# Designing a minibinder against a MarR family regulator

The target is a DNA-binding MarR family transcriptional regulator from Bacillota.

Target sequence: MNSSQAILLSHIYQSIEEHIEINRKYLEKTMALSGPSVTNLLNGLEKSGFITRSSNPDDGRNLRIDLTAKAKQFLSERSDAFSKSEELITQGMSDAEKAMFASLLTRAFENVEKQPPK

Starting binder: MSTLLELIVISLKAMNSKNPELRELGNSVLVALLEAMIKSVKYSDEDIDYVFVRVEKPAKKEGIDPDVVDGAEETFKRLARR

Co-folded model of the target and the binder:
């Protein structure tokens, strides 16, 4: 699987997790890709067994896209590296401390932004 | 959104600033985060691609230039290959 296919597959996964209805126009817009490019990537993902496509009986223009078990395993394996990094970096931090970390970094950057240029 | 992902996006937003000192500081913080991630776990190019798929939507919501995001992904891949 090439990088463009992996990027599209991950985008589909996130869209499904957010309960967003996926159609060709949505993918073209959100991925900044032409229709033929989206078609080629979807065809490749389906041929490789990462997605299935079915017709929406109410709207033949909108295809239902589902992730296969193969895709879910592939994405799970890829997320392991990031999850391990996060566990290590935030080890011993409570949920409140993690939220404070992000908030304090934001505030530090805002303080720098307010300073006039030298 | 996970804390680590949030920190990456906060750093990218700083790198998108009109203030050159903030851009430089944001880049330094991002590089430090990426190096800590690479030290803890081995990242393939596909692992890095997946991180940046998760970055895409929050970065767009924050108005971050896609070129800044793309540059950060290339930096991550370059650091991971060292």

All structures and binding effects described here are computed, not measured.

## Trial 1

Two binder changes are tested: serine 11 to tyrosine and lysine 57 to tyrosine. Ser11 grazes target Leu105 and Phe109, while Lys57 forms a salt bridge with target Glu18.

The variant scores below the starting sequence, which remains the parent. Tyr11 leans on Leu105 and Phe109, and Tyr57 on target His11 and Gln14. Binder Leu7, Leu25 and Val29 lose contacts, so added bulk may disturb the neighboring packing.

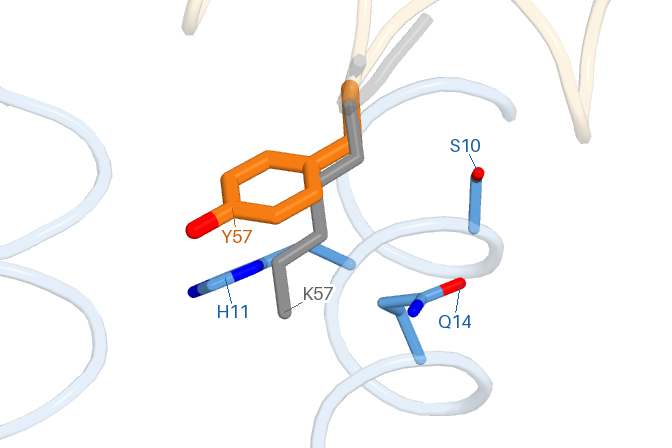
Lysine 57 to tyrosine near target Ser10, His11 and Gln14, with the old binder overlaid on the new pose (old side chain gray, new orange, target residues blue). Dashes in these pictures mark polar contacts in a single prediction; the text goes by what most predictions agree on, which may be fewer bonds.

## Trial 2

The changes are leucine 25 to aspartate, glutamate 46 to aspartate and lysine 57 to glutamine. Leu25 rests on target Phe109 and Val112, Glu46 brushes target Arg78, and Lys57 pairs with target Glu18.

The score holds about level, and the parent sequence stays. Asp25 scarcely reaches the target, Asp46 meets Arg78, and Gln57 has no lasting partner. Leu25 and the Glu18 salt bridge seem dispensable, unless Asp46 offsets their loss.

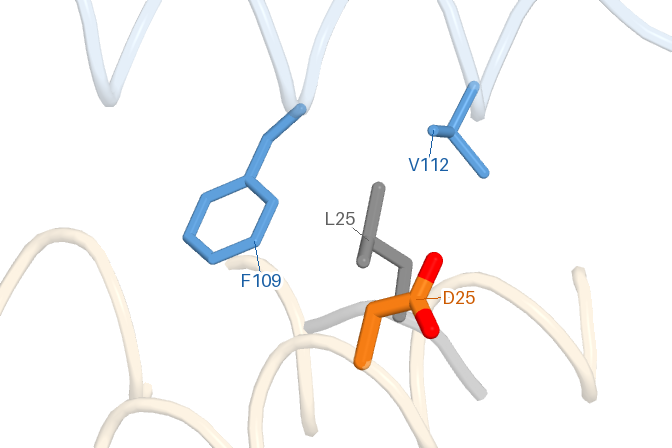
Leucine 25 to aspartate, with target Phe109 and Val112.

## Trial 3

This trial combines valine 41 to alanine with tyrosine 50 to phenylalanine. Val41 touches target Ala81, Lys84 and Ser85; Tyr50 lies among target Ser10, Leu75, Arg78 and Ser79.

The calculation shows no real preference, so neither change is kept. Ala41 gives up Ser85, while Phe50 retains the tyrosine's partners, suggesting that the ring matters more than its hydroxyl.

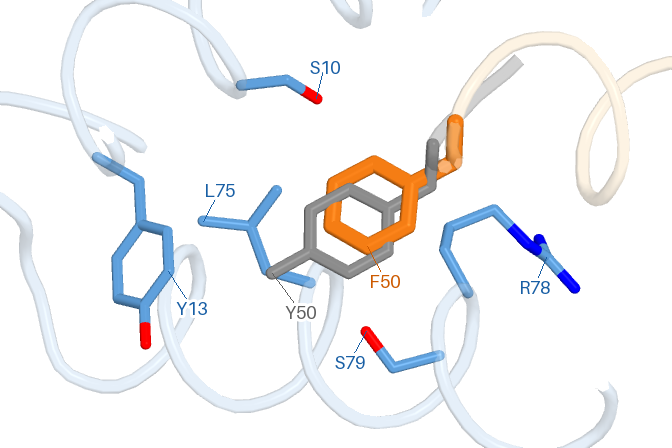
Tyrosine 50 to phenylalanine, with target Ser10, Tyr13, Leu75, Arg78 and Ser79.

## Trial 4

Next come glutamate 6 to arginine, glutamate 21 to phenylalanine and glycine 26 to asparagine. Glu6 contacts target Ala102; Glu21 and Gly26 only skim target Lys118 and Phe109, respectively.

The modelled interface deteriorates, and the variant is dropped. Arg6 keeps Ala102, Phe21 reaches target Val112, and Asn26 meets Phe109, while binder Leu25 leaves Val112. These contacts do not clearly explain the decline.

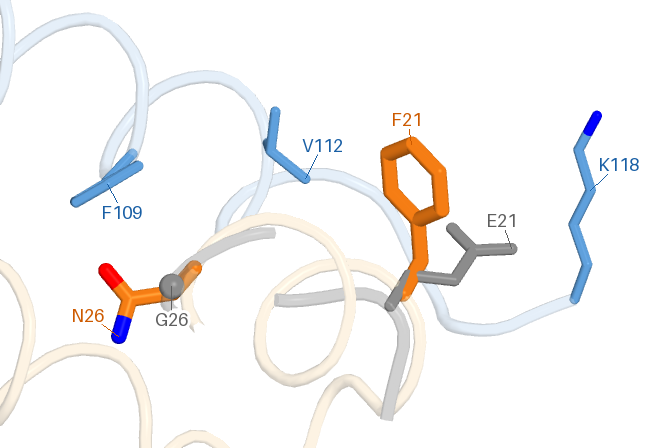
Glutamate 21 to phenylalanine and glycine 26 to asparagine, with target Phe109, Val112 and Lys118.

## Trial 5

The variant carries leucine 7 to lysine, glutamate 21 to isoleucine and glutamate 46 to glutamine. Leu7, in the first helix, sits against target Phe101 and Ala102. The glutamates lightly touch target Lys118 and Arg78, respectively.

It scores far below the parent sequence and is discarded. Lys7 loses Ala102, Ile21 finds target Val112 and Pro117, and Gln46 contacts Arg78. Placing lysine's charge on a nonpolar surface is a plausible cost, though not tested alone.

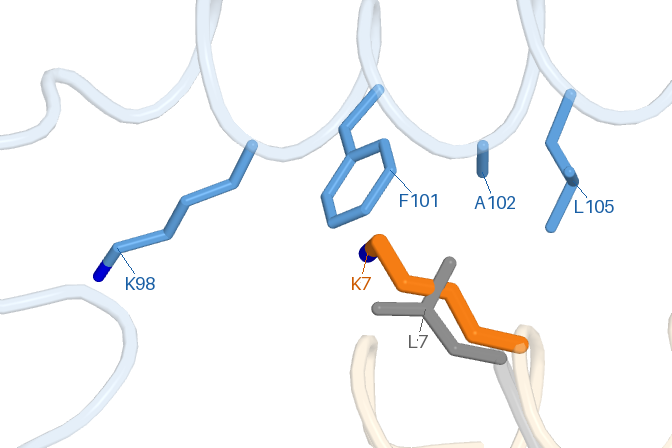
Leucine 7 to lysine, with target Lys98, Phe101, Ala102 and Leu105.

## Trial 6

Here the changes are serine 40 to alanine and valine 51 to methionine. Ser40 hydrogen-bonds to target Ser85 and touches target Leu88; Val51 contacts target Phe82.

Predicted binding is essentially unchanged, and the parent sequence stands. Ala40 keeps Leu88 without the hydrogen bond, which therefore appears inessential. Met51 still offers Phe82 a nonpolar partner.

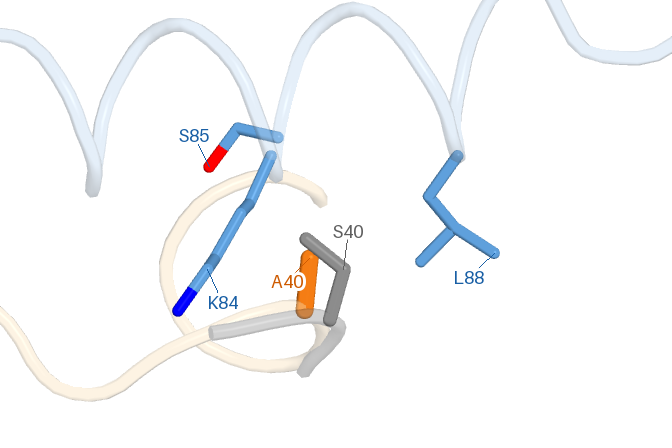
Serine 40 to alanine, with target Lys84, Ser85 and Leu88.

## Trial 7

Two neighbors change: threonine 3 to glutamine and leucine 4 to valine. Both original residues hydrogen-bond through the backbone to target Glu86. Thr3 also touches target Lys98, and Leu4 nestles among target Phe82, Ser85, Glu86 and Ile89.

The pair is disfavored by the calculation and set aside. The backbone bonds survive, but Val4 no longer reaches Ser85. The shorter side chain may fill this hollow less well, although Gln3 could also contribute.

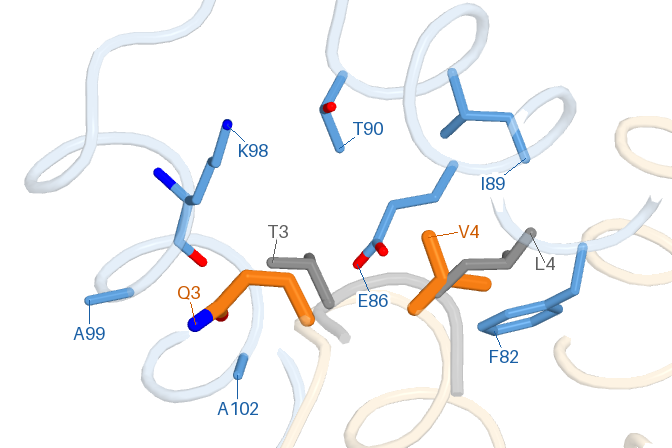
Leucine 4 to valine and threonine 3 to glutamine, with target Phe82, Glu86, Ile89, Lys98 and nearby residues.

## Trial 8

Alanine 36 to leucine is paired with arginine 54 to serine. Ala36 faces target Ile89, and Arg54 lies against target Phe82.

The result is inferior by the score, leaving the parent sequence in place. Leu36 finds no partner beyond Ile89, and Ser54 loses touch with the target. Crowding at position 36 or the loss of arginine's reach could be responsible.

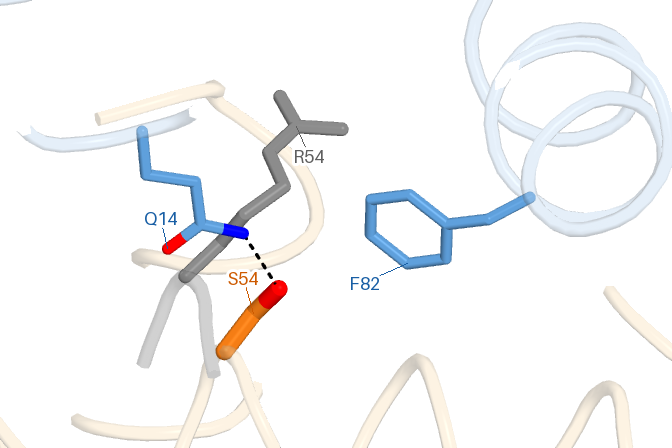
Arginine 54 to serine, with target Gln14 and Phe82.

## Trial 9

The changes are threonine 3 to arginine, leucine 22 to histidine and leucine 25 to lysine. Thr3 meets target Glu86 and Lys98. Both leucines cover target Phe109 and Val112, with Leu22 also reaching target Glu113.

This combination is predicted to weaken binding sharply and is rejected. The binder cannot be placed reliably, so new contacts are unknown. Since position 25 tolerates aspartate in trial 2, polarity there seems an insufficient explanation; losing both leucines, or adding Arg3, may matter more.

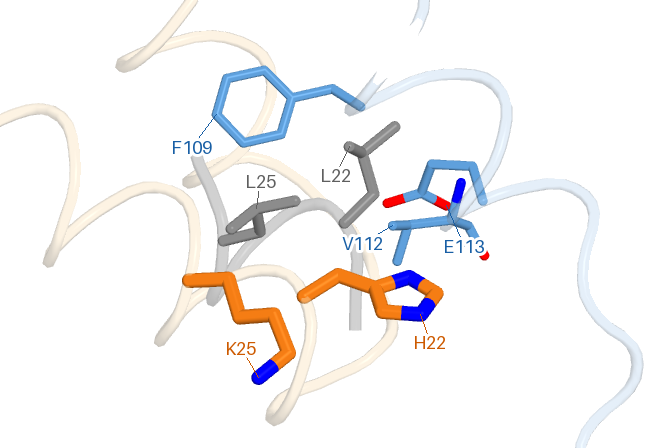
Leucine 22 to histidine and leucine 25 to lysine, with target Phe109, Val112 and Glu113.

## Trial 10

This trial introduces tyrosine 43 to tryptophan and aspartate 47 to alanine. Tyr43, in a loop, contacts target Ala81 and Phe82 and hydrogen-bonds to target Ser85 and the Ala81 backbone. Asp47 also touches Ala81.

The modelled interface improves, and this variant becomes the parent sequence. Trp43 keeps Ala81 and Phe82 without the hydrogen bonds, while Ala47 just brushes target Arg78. A broader ring and the removal of a nearby charge may both suit this nonpolar patch.

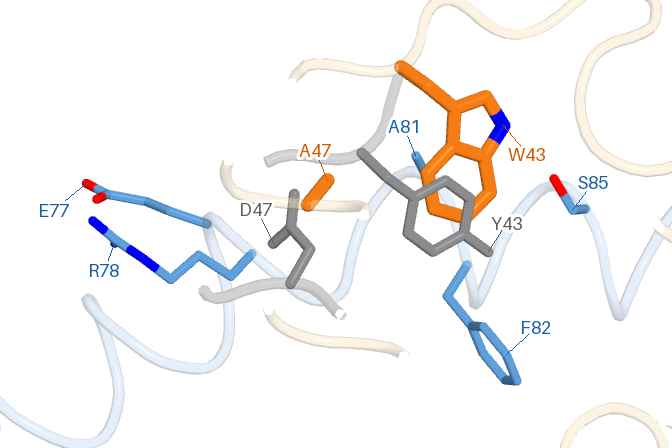
Tyrosine 43 to tryptophan and aspartate 47 to alanine, with target Glu77, Arg78, Ala81, Phe82 and Ser85.

## Trial 11

The next changes are threonine 3 to arginine, lysine 39 to tryptophan and lysine 60 to tyrosine. Thr3 meets target Glu86 and Lys98, Lys39 has no stable target partner, and Lys60 skims target Met31 and Ala32.

The score falls far below the parent's, and nothing is kept. Arg3 adds target Ala99, but the new rings hardly engage, and binder Leu4 and Met37 lose target Ser85. Arginine beside the positive Lys98 may be unfavorable.

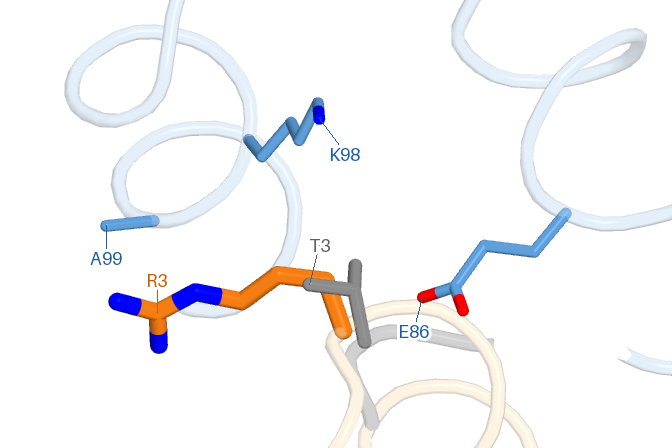
Threonine 3 to arginine, with target Glu86, Lys98 and Ala99.

## Trial 12

The variant combines leucine 5 to lysine, leucine 7 to glutamate and valine 29 to threonine. On the target, Leu5 touches Phe82, Leu7 touches Phe101 and Ala102, and Val29 touches Leu105 and Phe109.

The calculation strongly disfavors it, so the parent sequence stays. No dependable binding arrangement emerges. All three changes put polar groups against nonpolar target residues, probably exacting a desolvation cost.

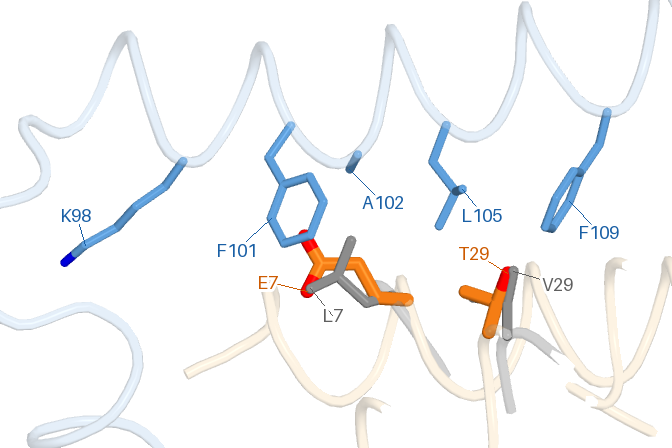
Leucine 7 to glutamate and valine 29 to threonine, with target Lys98, Phe101, Ala102, Leu105 and Phe109.

## Trial 13

Alanine 14 to valine accompanies arginine 54 to alanine and lysine 57 to alanine. Ala14 contacts target Phe109 and Arg54 target Phe82. In this parent, Lys57 hydrogen-bonds to target His11 and touches target Thr30.

The modelled interface deteriorates markedly, and the variant is abandoned. Neither alanine holds the target. Val14 keeps Phe109 while binder Leu22 loses it, hinting at crowding. Shortening Arg54 is shared with trial 8 and may also contribute.

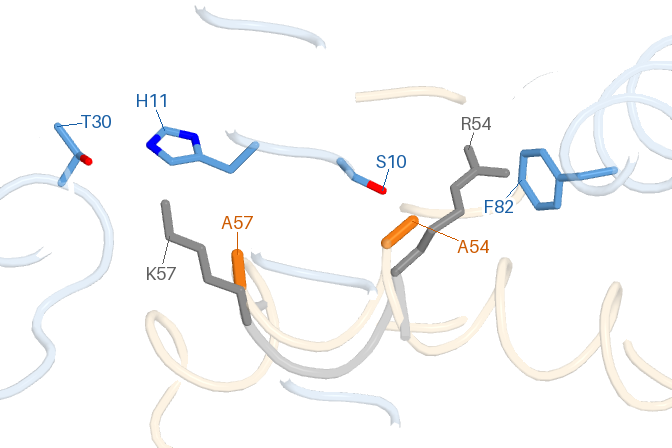
Lysine 57 to alanine and arginine 54 to alanine, with target Ser10, His11, Thr30 and Phe82.

## Trial 14

The changes are leucine 5 to valine, leucine 22 to arginine and glutamate 46 to aspartate. On the target, Leu5 meets Phe82, Leu22 covers Phe109, Val112 and Glu113, and Glu46 grazes Arg78.

By the score the variant is far inferior, and it is not retained. Val5 keeps Phe82, and Arg22 and Asp46 form salt bridges with Glu113 and Arg78, respectively. However, Arg22 leaves Val112, and binder Met37 loses target Phe82 and Ser85. The new charge pairs apparently cannot replace that packing.

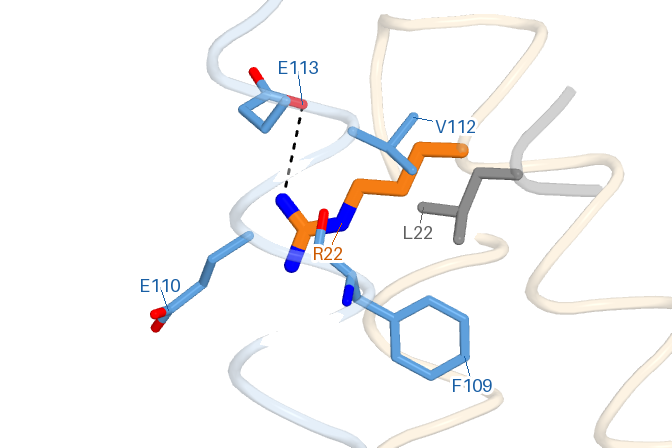
Leucine 22 to arginine, with target Phe109, Glu110, Val112 and Glu113.

## Trial 15

Leucine 7 to isoleucine is tested with alanine 47 to tryptophan. Leu7 rests on target Phe101 and Ala102, while Ala47 lies at the edge of target Arg78.

Binding is predicted to weaken, so the parent sequence continues. Binder Ile7 adds target Leu105, and Trp47 reaches target Ile7, Ser10, Asp80 and Ala81. Yet binder Ser2 loses its hydrogen bond to target Glu86, and Met37 leaves target Phe82. The large ring may shift the binder from its seat.

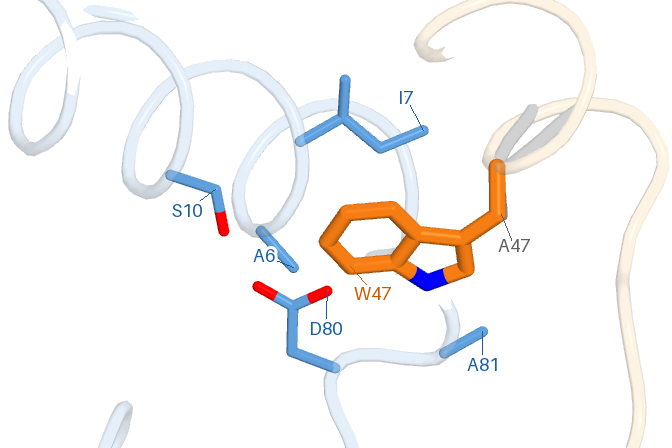
Alanine 47 to tryptophan, with the old binder overlaid on the new pose, near target Ala6, Ile7, Ser10, Asp80 and Ala81.

## Trial 16

This trial makes three changes: alanine 36 to valine, valine 51 to lysine and lysine 60 to tyrosine. On the target, Ala36 faces Ile89, Val51 meets Phe82, and Lys60 brushes Met31 and Ala32.

The variant scores far below the parent sequence and is dropped. Its placement is too uncertain to read contacts from. Position 51 accepts methionine in trial 6, so a charge beside Phe82 is one suspect; extra bulk at position 36 is another.

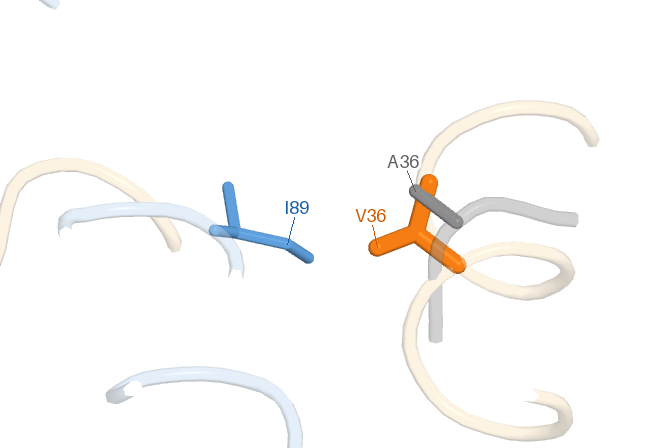
Alanine 36 to valine, with the variant overlaid on the earlier design's pose, beside target Ile89.

## Trial 17

The changes are serine 44 to aspartate, in a loop, and glutamate 73 to lysine, in the fourth helix. Neither original residue makes lasting contact with the target.

The calculation favors the pair, which is carried into the new parent sequence. Asp44 forms a salt bridge with target Arg78, while Lys73 only grazes target Ile7. Binder Glu46 gains target Ala6 and Phe74. The salt bridge plausibly helps, adding a contact without sacrificing a nonpolar residue, though its effect is not isolated.

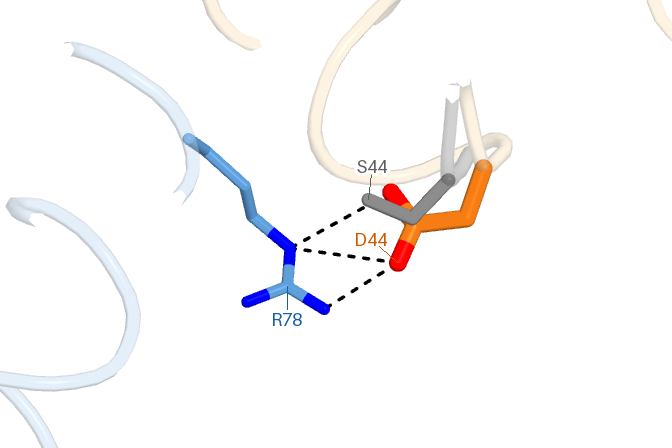
Serine 44 to aspartate, with the old binder overlaid on the new pose, beside target Arg78.

## Trial 18

The variant carries leucine 5 to methionine, serine 40 to alanine and glutamate 46 to serine. On the target, Leu5 touches Phe82, Ser40 hydrogen-bonds to Ser85 and contacts Leu88, and Glu46 meets Ala6 and Phe74.

These changes are predicted to strengthen binding and are kept. Met5 retains Phe82, Ala40 sits against Ser85 and Leu88, and Ser46 keeps Phe74 while hydrogen-bonding to target Arg78. Binder Arg54 trades Phe82 for a salt bridge with target Glu17. Removing a charge beside Phe74 may help, but the credit cannot be divided.

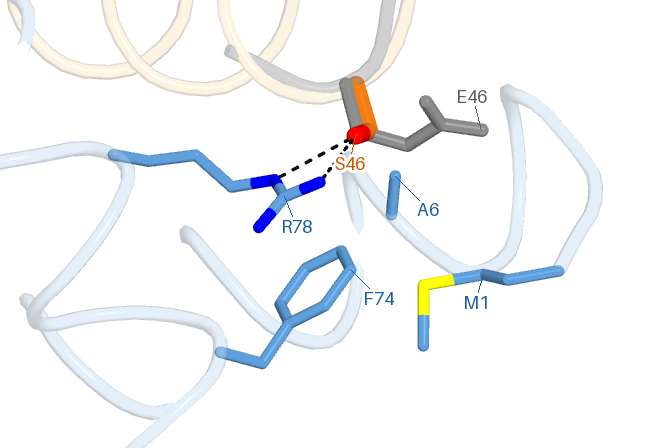
Glutamate 46 to serine, with target Met1, Ala6, Phe74 and Arg78.

## The resulting design

The best design comes from trial 18 and also inherits the changes of trials 10 and 17. It scores far above the start, with a confidently modelled interface.

Final binder: MSTLMELIVISLKAMNSKNPELRELGNSVLVALLEAMIKAVKWDDSAIDYVFVRVEKPAKKEGIDPDVVDGAKETFKRLARR

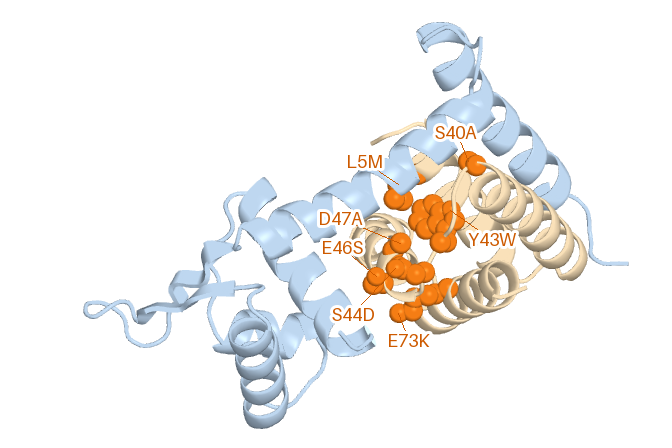
The whole final complex, with the target pale blue, the binder pale orange and side chains that differ from the start as orange spheres.

## What the target wants

The predictions favor nonpolar coverage of two target surfaces. Around target Ala81, Phe82, Ser85 and Ile89, the binder presents Leu4, Met5, Met37, Trp43 and Val51, with small alanines at 36 and 40. Along target Phe101, Ala102, Leu105, Phe109 and Val112, it presents Leu7, Ile10, Ala14, Leu22 and Val29. Ile10 and Met37 are never varied, so their importance is inferred from contacts alone.

Polar groups are favored around these surfaces. Binder Ser2 and the backbone at positions 3 and 4 hydrogen-bond to target Glu86, Asp44 and Ser46 engage target Arg78, and Arg54 reaches target Glu17. Either tyrosine or phenylalanine serves at binder position 50, while Leu25 and Lys57 appear more negotiable.

The calculation disfavors variants with charges at binder positions 5, 7, 22 or 51, larger residues at 3, 14 or 36, tryptophan at 47, or shortened side chains at 4 or 54. Each was tested alongside other changes, so these are tendencies. Overall, the predictions favor preserving the nonpolar fit and adding polar partners at its rim.